The starting design is a nanobody that sits against a helix of its target, the UPF0250 protein EDC56_1806 from Gammaproteobacteria, holding on mainly through its CDR2 and CDR3 loops.

Target sequence: MSKAPQDPPKIEFPCDYLIKVIGDAEHDFPVVVCEVMAKHDESFDGQFTVRNSGKGTFASVNVTITATGEIQLAAIHADLQATGRVRMVI

Starting design: EVQLVESGGGVVQPGGSLRLSCAASGFTFSDYSMEWVRQAPGKGPEWVSSIAARVNVTLYADSVKGRFTISRDNSKNTLYLQMNSLRPEDTALYYCARGRSPLNADPDPRYKYSSQGTLVTVSS

The predicted pose of the binder on its target:
């Protein structure tokens, strides 16, 4: 029976981890995203970039956090979804 | 009960400065992002500025960037807006509000704005 003989390399924690958060282009959206990150990463300094969609209806807030494990990343994702403001997380 | 009380408004000539204050009570101030919103005569509310609670992030409307500075003093439960280089179009009733961060969302968002506000009039 053929199957892959080895798994791809696993991510080692802690690491710098870029998160792109896409949601409606409301004026306070970057604050909403940064508050979630600051809750889950004590080292987060509040630096972000934002890009609006070509029509300006969506914004991507891009942040880098210190990721400490899959449990933390899942908690970040859950809190982002709970905002009701997030369309996609990449 | 959440209470937000604005002060520091007044009449000032163009080019002048004012510092607004917002005294907060009835909630853990340091857990919430905060905002300033203004309403000019005959117009709807206009967002002015926001400040995060947990991280050093401030945001400004394009119309006030470089002239207004939002700040907070968590030990005094007070939000501030320093307004410099004031223009006649800055004339408005100014309100502070608890931010829309869902991490700190209160189940009753209707108390976002003070009922009073503080009036800023910029005229020569």
């Amino acid at each position: 029976m053929s199957k892959a003989p080895q798994d791809p390399p696993k991510i080692e924690f802690p690491c710098d981890y870029l998160i792109k958060v896409i949601g409606d282009a409301e004026h306070d959206f970057p604050v909403v995203v940064c508050e979630v990150m600051a809750k889950h990463d004590e080292s987060f300094d509040g630096q972000f970039t934002v890009r609006n969609s070509g029509k300006g209806t969506f914004a991507s807030v891009n942040v880098t956090i210190t990721a400490t494990g899959e449990i933390q990343l899942a908690a970040i994702h859950a809190d982002l979804q709970a905002t009701g403001r997030v369309r996609m997380v990449i | 009960e959440v209470q937000l009380v604005e002060s520091g408004g007044g009449v000032v000539q163009p080019g002048g400065s004012l510092r607004l204050s917002c005294a907060a009570s009835g909630f853990t101030f340091s857990d919430y992002s905060m905002e300033w919103v203004r309403q000019a005569p005959g117009k709807g509310p206009e967002w002015v500025s926001s400040i995060a609670a947990r991280v050093n992030v401030t945001l400004y409307a394009d119309s006030v960037k470089g002239r207004f500075t939002i700040s907070r003093d968590n030990s005094k439960n007070t939000l501030y807006l320093q307004m410099n280089s004031l223009r006649p179009e800055d004339t408005a009733l100014y309100y502070c509000a608890r931010g829309r961060s869902p991490l700190n969302a209160d189940p009753d968002p209707r108390y976002k704005y003070s009922s009073q506000g503080t009036l800023v009039t910029v005229s020569s």

Residues are numbered sequentially along each chain, not by an antibody scheme. Every structure and affinity here is a prediction, with no experiment behind it.

The target helix spans roughly D28 to K39. Its E35 makes hydrogen bonds to the backbone of binder A53 and R54, forms a salt bridge with R54 and touches A52. Binder V55, V57 and L59 lie along the helix and an adjoining loop, while W47 meets target H27. From CDR3, P102 and L103 reach a second helix carrying target D79 and T83. The binder has its own E35, which sits near the like charge of target D28.

Each round edits the binder and compares the result with the reference, the best design so far.

## Round 1: L59Y

With L59Y, predicted affinity is lower. Leucine rests on target P30 and V31, a small nonpolar patch, whereas the tyrosine variant cannot be placed reliably. The larger ring may fit poorly there, but no dependable structure shows it. The starting design remains the reference.

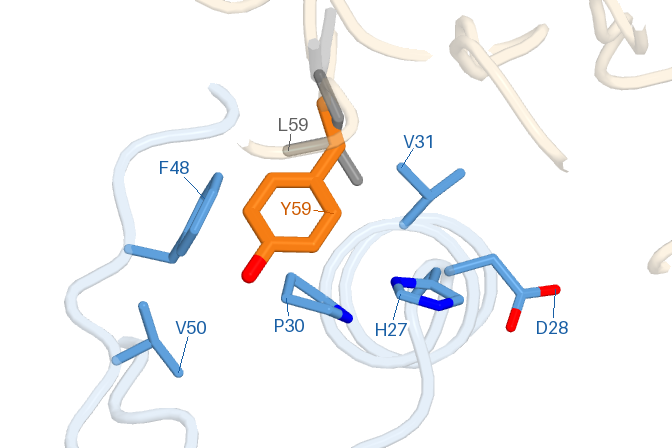
L59Y near target P30, V31 and F48, with the old side chain in gray, the new one in orange and target residues in blue. The close-ups each come from a single predicted structure, whose polar contacts are dashed; only those that persist from model to model count as bonds in the text.

## Round 2: V57S+S101D

V57S+S101D gives much lower predicted affinity and an uncertain binding pose. Binder V57 packs against target C34 and G46, while S101 has no consistent partner. Serine may weaken that nonpolar contact, and aspartate adds negative charge near an acidic surface. Either could be responsible, and neither is kept.

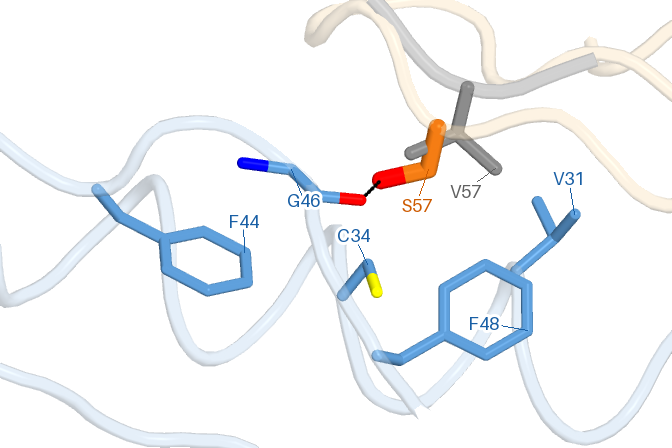
V57S beside target C34, F44 and G46.

## Round 3: A52Y

Predicted affinity is far lower for A52Y. Alanine's methyl group lies directly against target E35, and the variant has no trustworthy pose. A plausible reading is that tyrosine needs more room than this close approach allows. A52 stays.

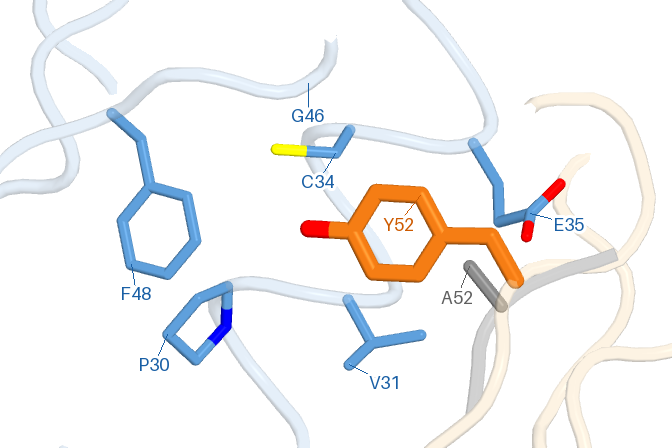
A52Y with target V31, C34 and E35.

## Round 4: R100F

R100F makes predicted affinity much higher. Arginine only grazes target E26, D28, V32 and R85, while phenylalanine settles against V32, E35, V36 and T83. The ring probably covers nonpolar surface between the two helices that arginine uses poorly. Nearby, binder P102 shifts from target T83 to E35, V36 and K39. This variant becomes the reference.

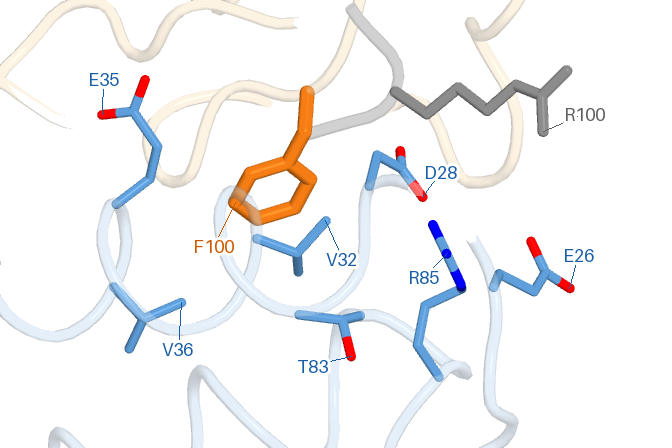
R100F among target V32, E35, V36 and T83.

## Round 5: A53H+L59K+F100N

For A53H+L59K+F100N, predicted affinity is much lower, and the binder's placement is unresolved. Histidine adds bulk where the backbone bonds to target E35. Lysine puts a charge where leucine lies against target D28, P30, V31 and F48, and asparagine removes the ring between the helices. Their separate costs are unknown, and all three are dropped.

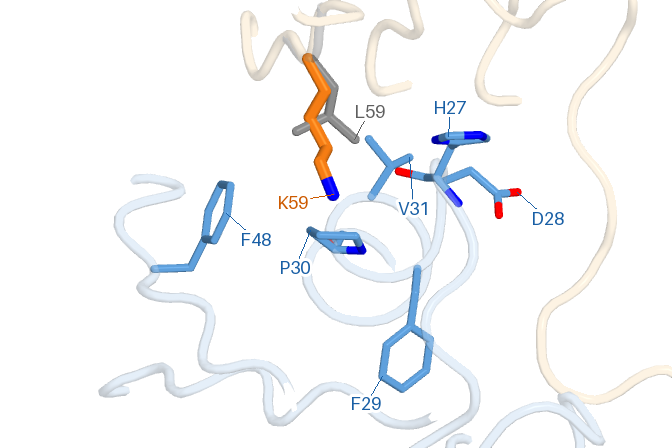
L59K near target D28, P30, V31 and F48, with the variant laid onto the earlier design's pose.

## Round 6: R54K

R54K leaves predicted affinity far lower. Lysine preserves the positive charge and the backbone hydrogen bond to target E35, but loses arginine's packing against that residue. Binder V55, L59 and P102 also lose contact with target D45, D28 and V36, respectively. Charge alone seems insufficient in this setting, and R54 is retained.

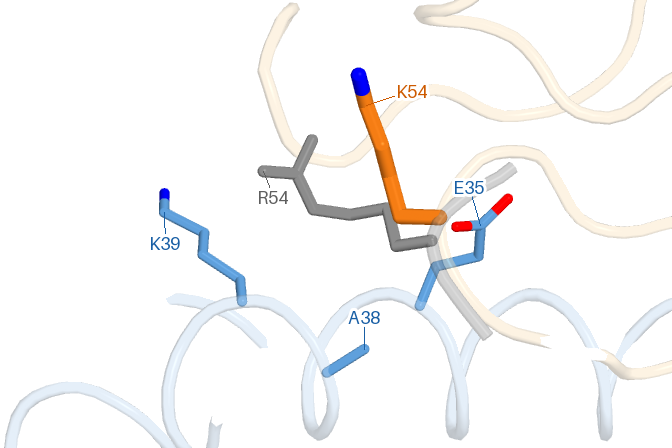
R54K beside target E35, A38 and K39.

## Round 7: F100V+P102Y

Together, F100V+P102Y yield much lower predicted affinity. Valine reaches only target V32, giving up E35, V36 and T83. Tyrosine at 102 still meets target E35 and K39, but lacks proline's contact with V36 and the backbone hydrogen bond to K39. Poorer coverage at both positions probably contributes, and the reference stands.

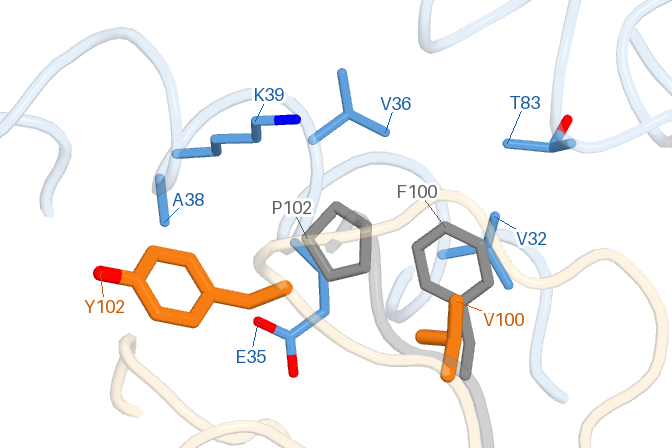
F100V and P102Y with target V32, E35, V36, K39 and T83.

## Round 8: F100Y+P102V

Predicted affinity is about the same with F100Y+P102V. Tyrosine keeps the ring's contacts with target V32, E35 and T83, though not V36, and valine lies against target V36 and K39. The pair appears to cover much the same surface as before. Neither edit is carried forward from this round.

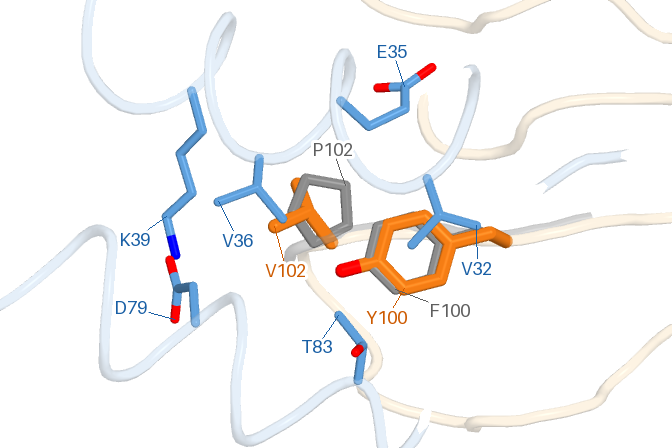
F100Y and P102V near target V32, V36, K39 and T83.

## Round 9: L103F

L103F leaves predicted affinity essentially unchanged. Both side chains lean on target K39, so the larger ring finds no additional partner. The reference keeps leucine.

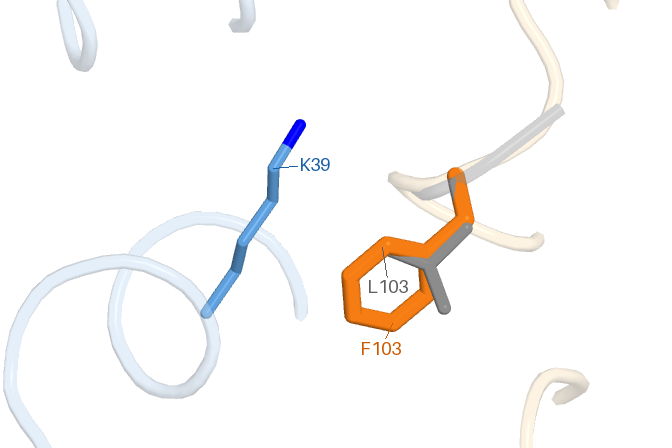
L103F next to target K39.

## Round 10: P102V+A105P

With P102V+A105P, predicted affinity is higher. Valine retains packing against target V36 and K39, giving up E35 and the backbone bond to K39. Proline at 105 brushes target A82 and T83, where alanine has no stable contact. Elsewhere, binder R54 gains target K39, L103 loses it, and F100 loses target V36.

These exchanges do not clearly explain the gain. Proline may steady CDR3 by restricting its backbone, but that edit is not tested alone. Both edits enter the reference.

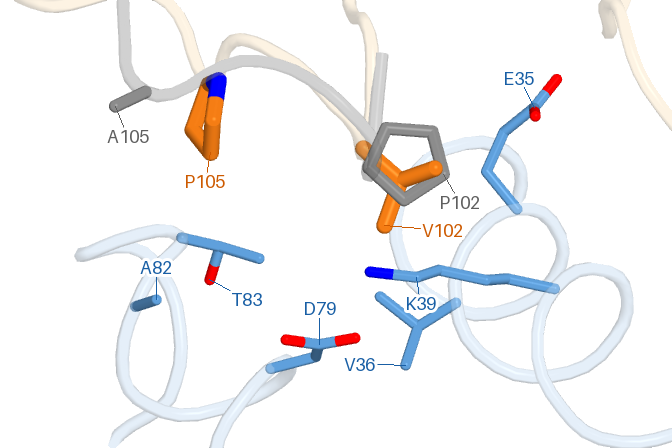
P102V and A105P with target V36, K39, A82 and T83.

## Round 11: R54G+V102P

R54G+V102P results in far lower predicted affinity. Glycine keeps the backbone bond to target E35 but has no side chain to lay against E35 and K39. Proline at 102 trades target V36 for E35, while binder F100 and L103 regain target V36 and K39, respectively. Those recoveries apparently fail to compensate, and the pair is discarded.

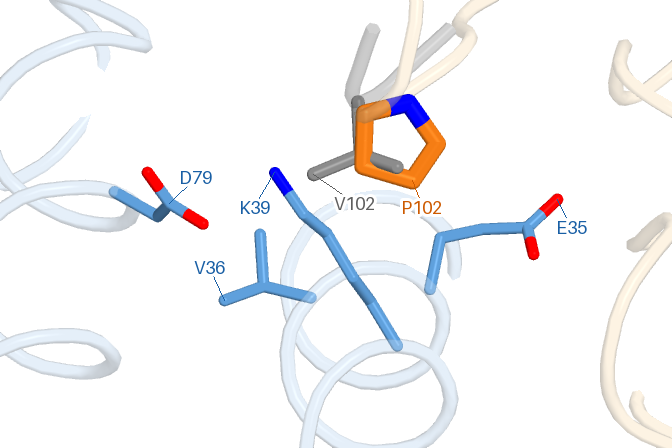
V102P near target E35, V36, K39 and D79.

## Round 12: R54G

On its own, R54G also gives much lower predicted affinity. Glycine now makes only glancing contact with target E35 and A38, without the backbone bond, although binder V55 picks up target E35. Removing arginine is thus enough for a large predicted loss, probably through lost packing and a more flexible loop. R54 remains.

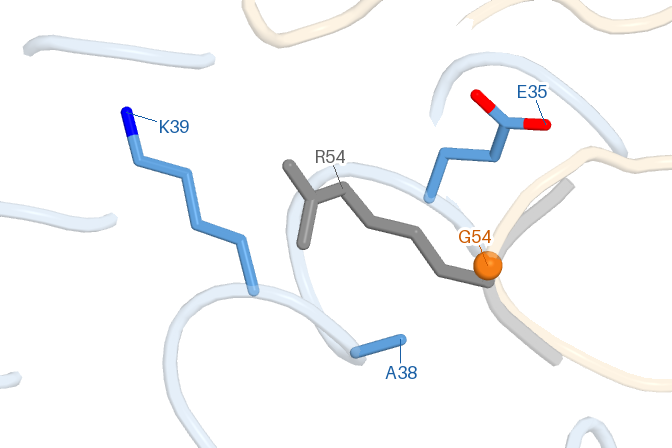
R54G beside target E35, A38 and K39.

## Round 13: F100W+R110E

Predicted affinity is much lower after F100W+R110E. Tryptophan touches the same target residues as phenylalanine: V32, E35 and T83. Binder R110 forms salt bridges with target E26 and D28, despite the nearby positive R85, and glutamate loses both. A new hydrogen bond from binder Y111 to target D28 does not rescue the variant. Charge reversal is the likelier cause, though tryptophan's bulk may contribute. Neither edit is kept.

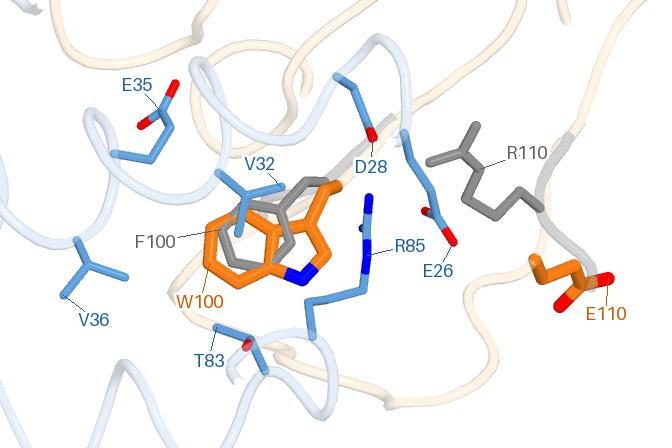
F100W and R110E with target E26, D28, V32, T83 and R85.

## Round 14: F100Y+L103D+P109S

F100Y+L103D+P109S brings higher predicted affinity. Aspartate at 103 turns leucine's faint contact with target K39 into a salt bridge. Tyrosine at 100 holds target V32 and T83 but not E35, and position 109 has no lasting contact before or after. Binder R54 shifts its packing from target E35 to A38, and V102 gains target D79. The new charge pair is an attractive explanation, although no variant isolates it. All three edits join the reference.

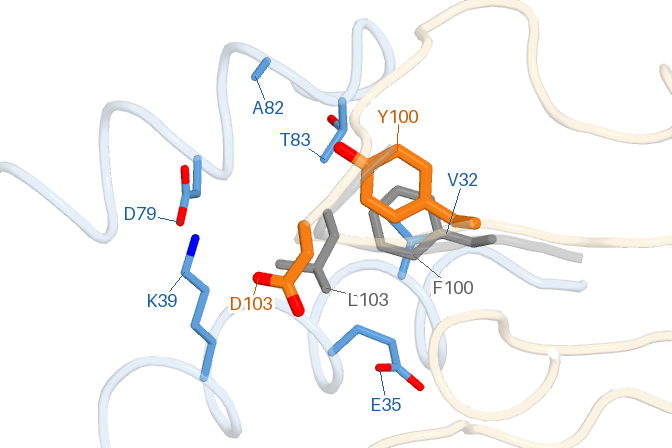
F100Y and L103D near target V32, K39 and T83.

## Round 15: R54Y

For R54Y, predicted affinity is lower. The backbone bond survives, and both Y54 and binder A52 pack against target E35, but arginine's contacts with target A38 and K39 disappear. That loss, or the missing positive charge beside the glutamate, may account for the result. The reference keeps arginine.

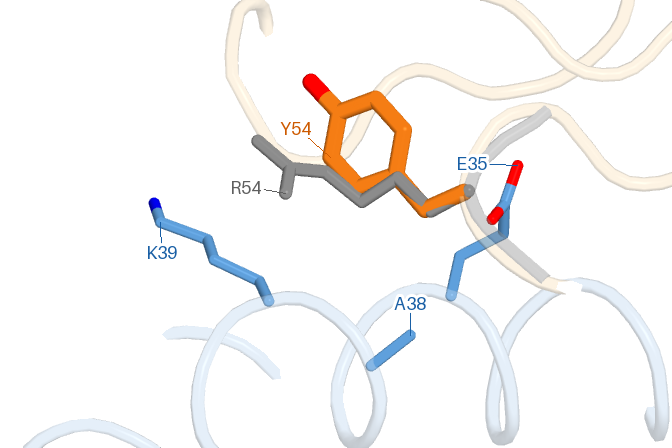
R54Y with target E35, A38 and K39.

## Round 16: P107L

P107L produces lower predicted affinity. Proline skims target A82, T83 and G84, whereas leucine packs against R85. Binder R54 and Y100 gain contact with target E35, while R110 loses its packing against target D28. Proline's effect on loop shape may matter more than the added contacts, and it is retained.

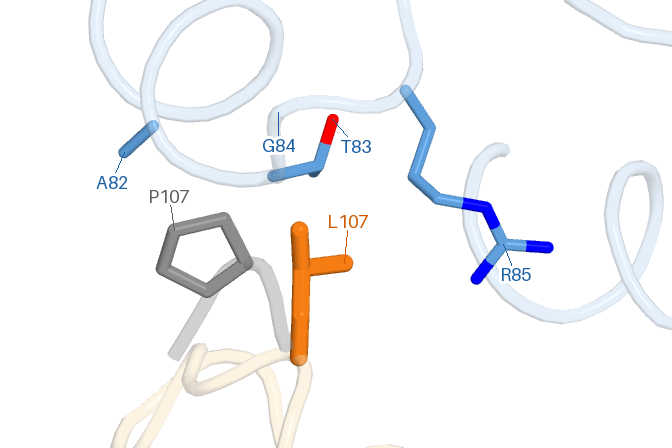
P107L beside target A82, T83, G84 and R85.

## Round 17: P107A+K112D

Predicted affinity is lower with P107A+K112D. Alanine gives up proline's light touch on the target, and position 112 has no steady partner in either form. Binder R54 and Y100 again gain target E35, so the contacts explain little. A structural role for P107 fits both of its replacements, but the charge reversal at 112 could also matter. The reference is unchanged.

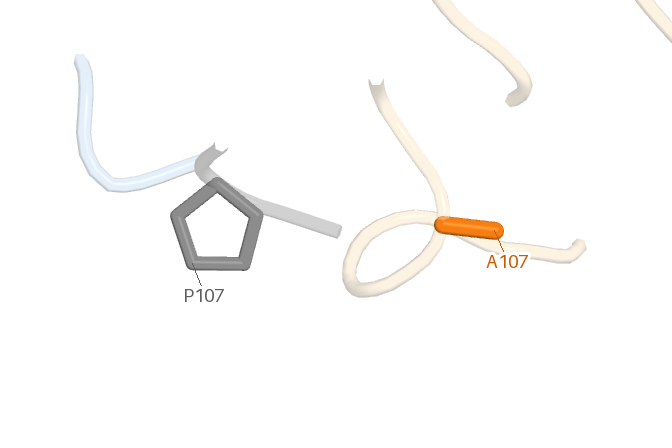
P107A, with the old binder laid onto the new pose and no target residue close enough to draw.

## Round 18: R54K

In this background, R54K leaves predicted affinity about level. Lysine keeps the backbone bond and packs against target E35 and K39, where arginine meets A38 and K39. In round 6, lysine has no such packing and the predicted cost is large. The intervening CDR3 edits seem to change what position 54 can accept, so an edit's effect need not transfer between backgrounds. R54 stays.

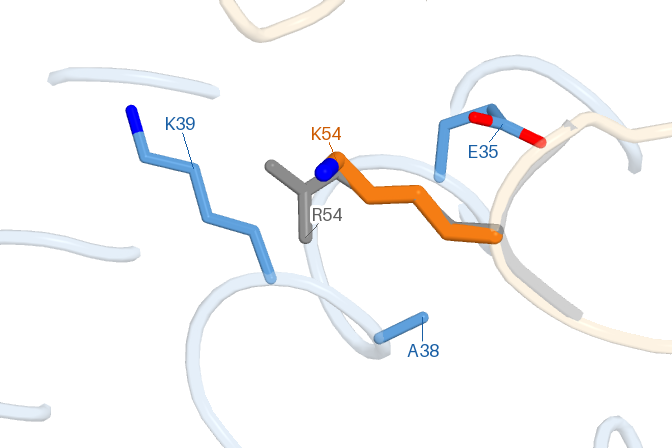
R54K near target E35, A38 and K39.

## The resulting design

The best design overall is the reference from round 14, with much higher predicted affinity than the start and a confidently modelled interface. It differs from the starting design by R100Y+P102V+L103D+A105P+P109S.

Final design: EVQLVESGGGVVQPGGSLRLSCAASGFTFSDYSMEWVRQAPGKGPEWVSSIAARVNVTLYADSVKGRFTISRDNSKNTLYLQMNSLRPEDTALYYCARGYSVDNPDPDSRYKYSSQGTLVTVSS

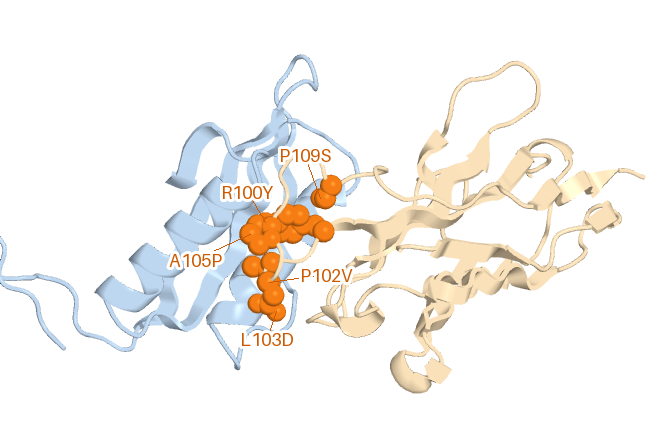
The whole final complex, with the target in pale blue, the binder in pale orange and side chains that differ from the start as orange spheres.

## What this target wants

The predictions most clearly favor an aromatic ring at binder position 100, between target V32 and T83. Phenylalanine gives the only gain traced to a single edit, and tyrosine serves in combination. Variants carrying valine, asparagine or tryptophan there fare much worse, always alongside other edits.

Around that ring, the favored design pairs opposite charges: binder D103 with target K39, and binder R110 with target E26 and D28. Compact V102 covers target V36, K39 and D79, while the prolines at binder 105 and 107 may hold CDR3 in shape. Support for V102, D103, P105 and R110 comes from combined edits, so their individual worth is uncertain.

In and around CDR2, the predictions favor a small residue at 52, backbone hydrogen bonds from 53 and 54 to target E35, and a long, positive side chain at 54. Arginine is the dependable choice, with lysine matching it in only one background. Binder V55, V57 and L59 supply modestly sized nonpolar side chains along the helix and adjoining loop, although V55 is never varied.

The changes to avoid, on these predictions, are tyrosine at 52 or 59, glycine or tyrosine at 54, and loss of the proline at 107. With less certainty, they also argue against a polar residue at 57, a small one at 100 or an acidic one at 110.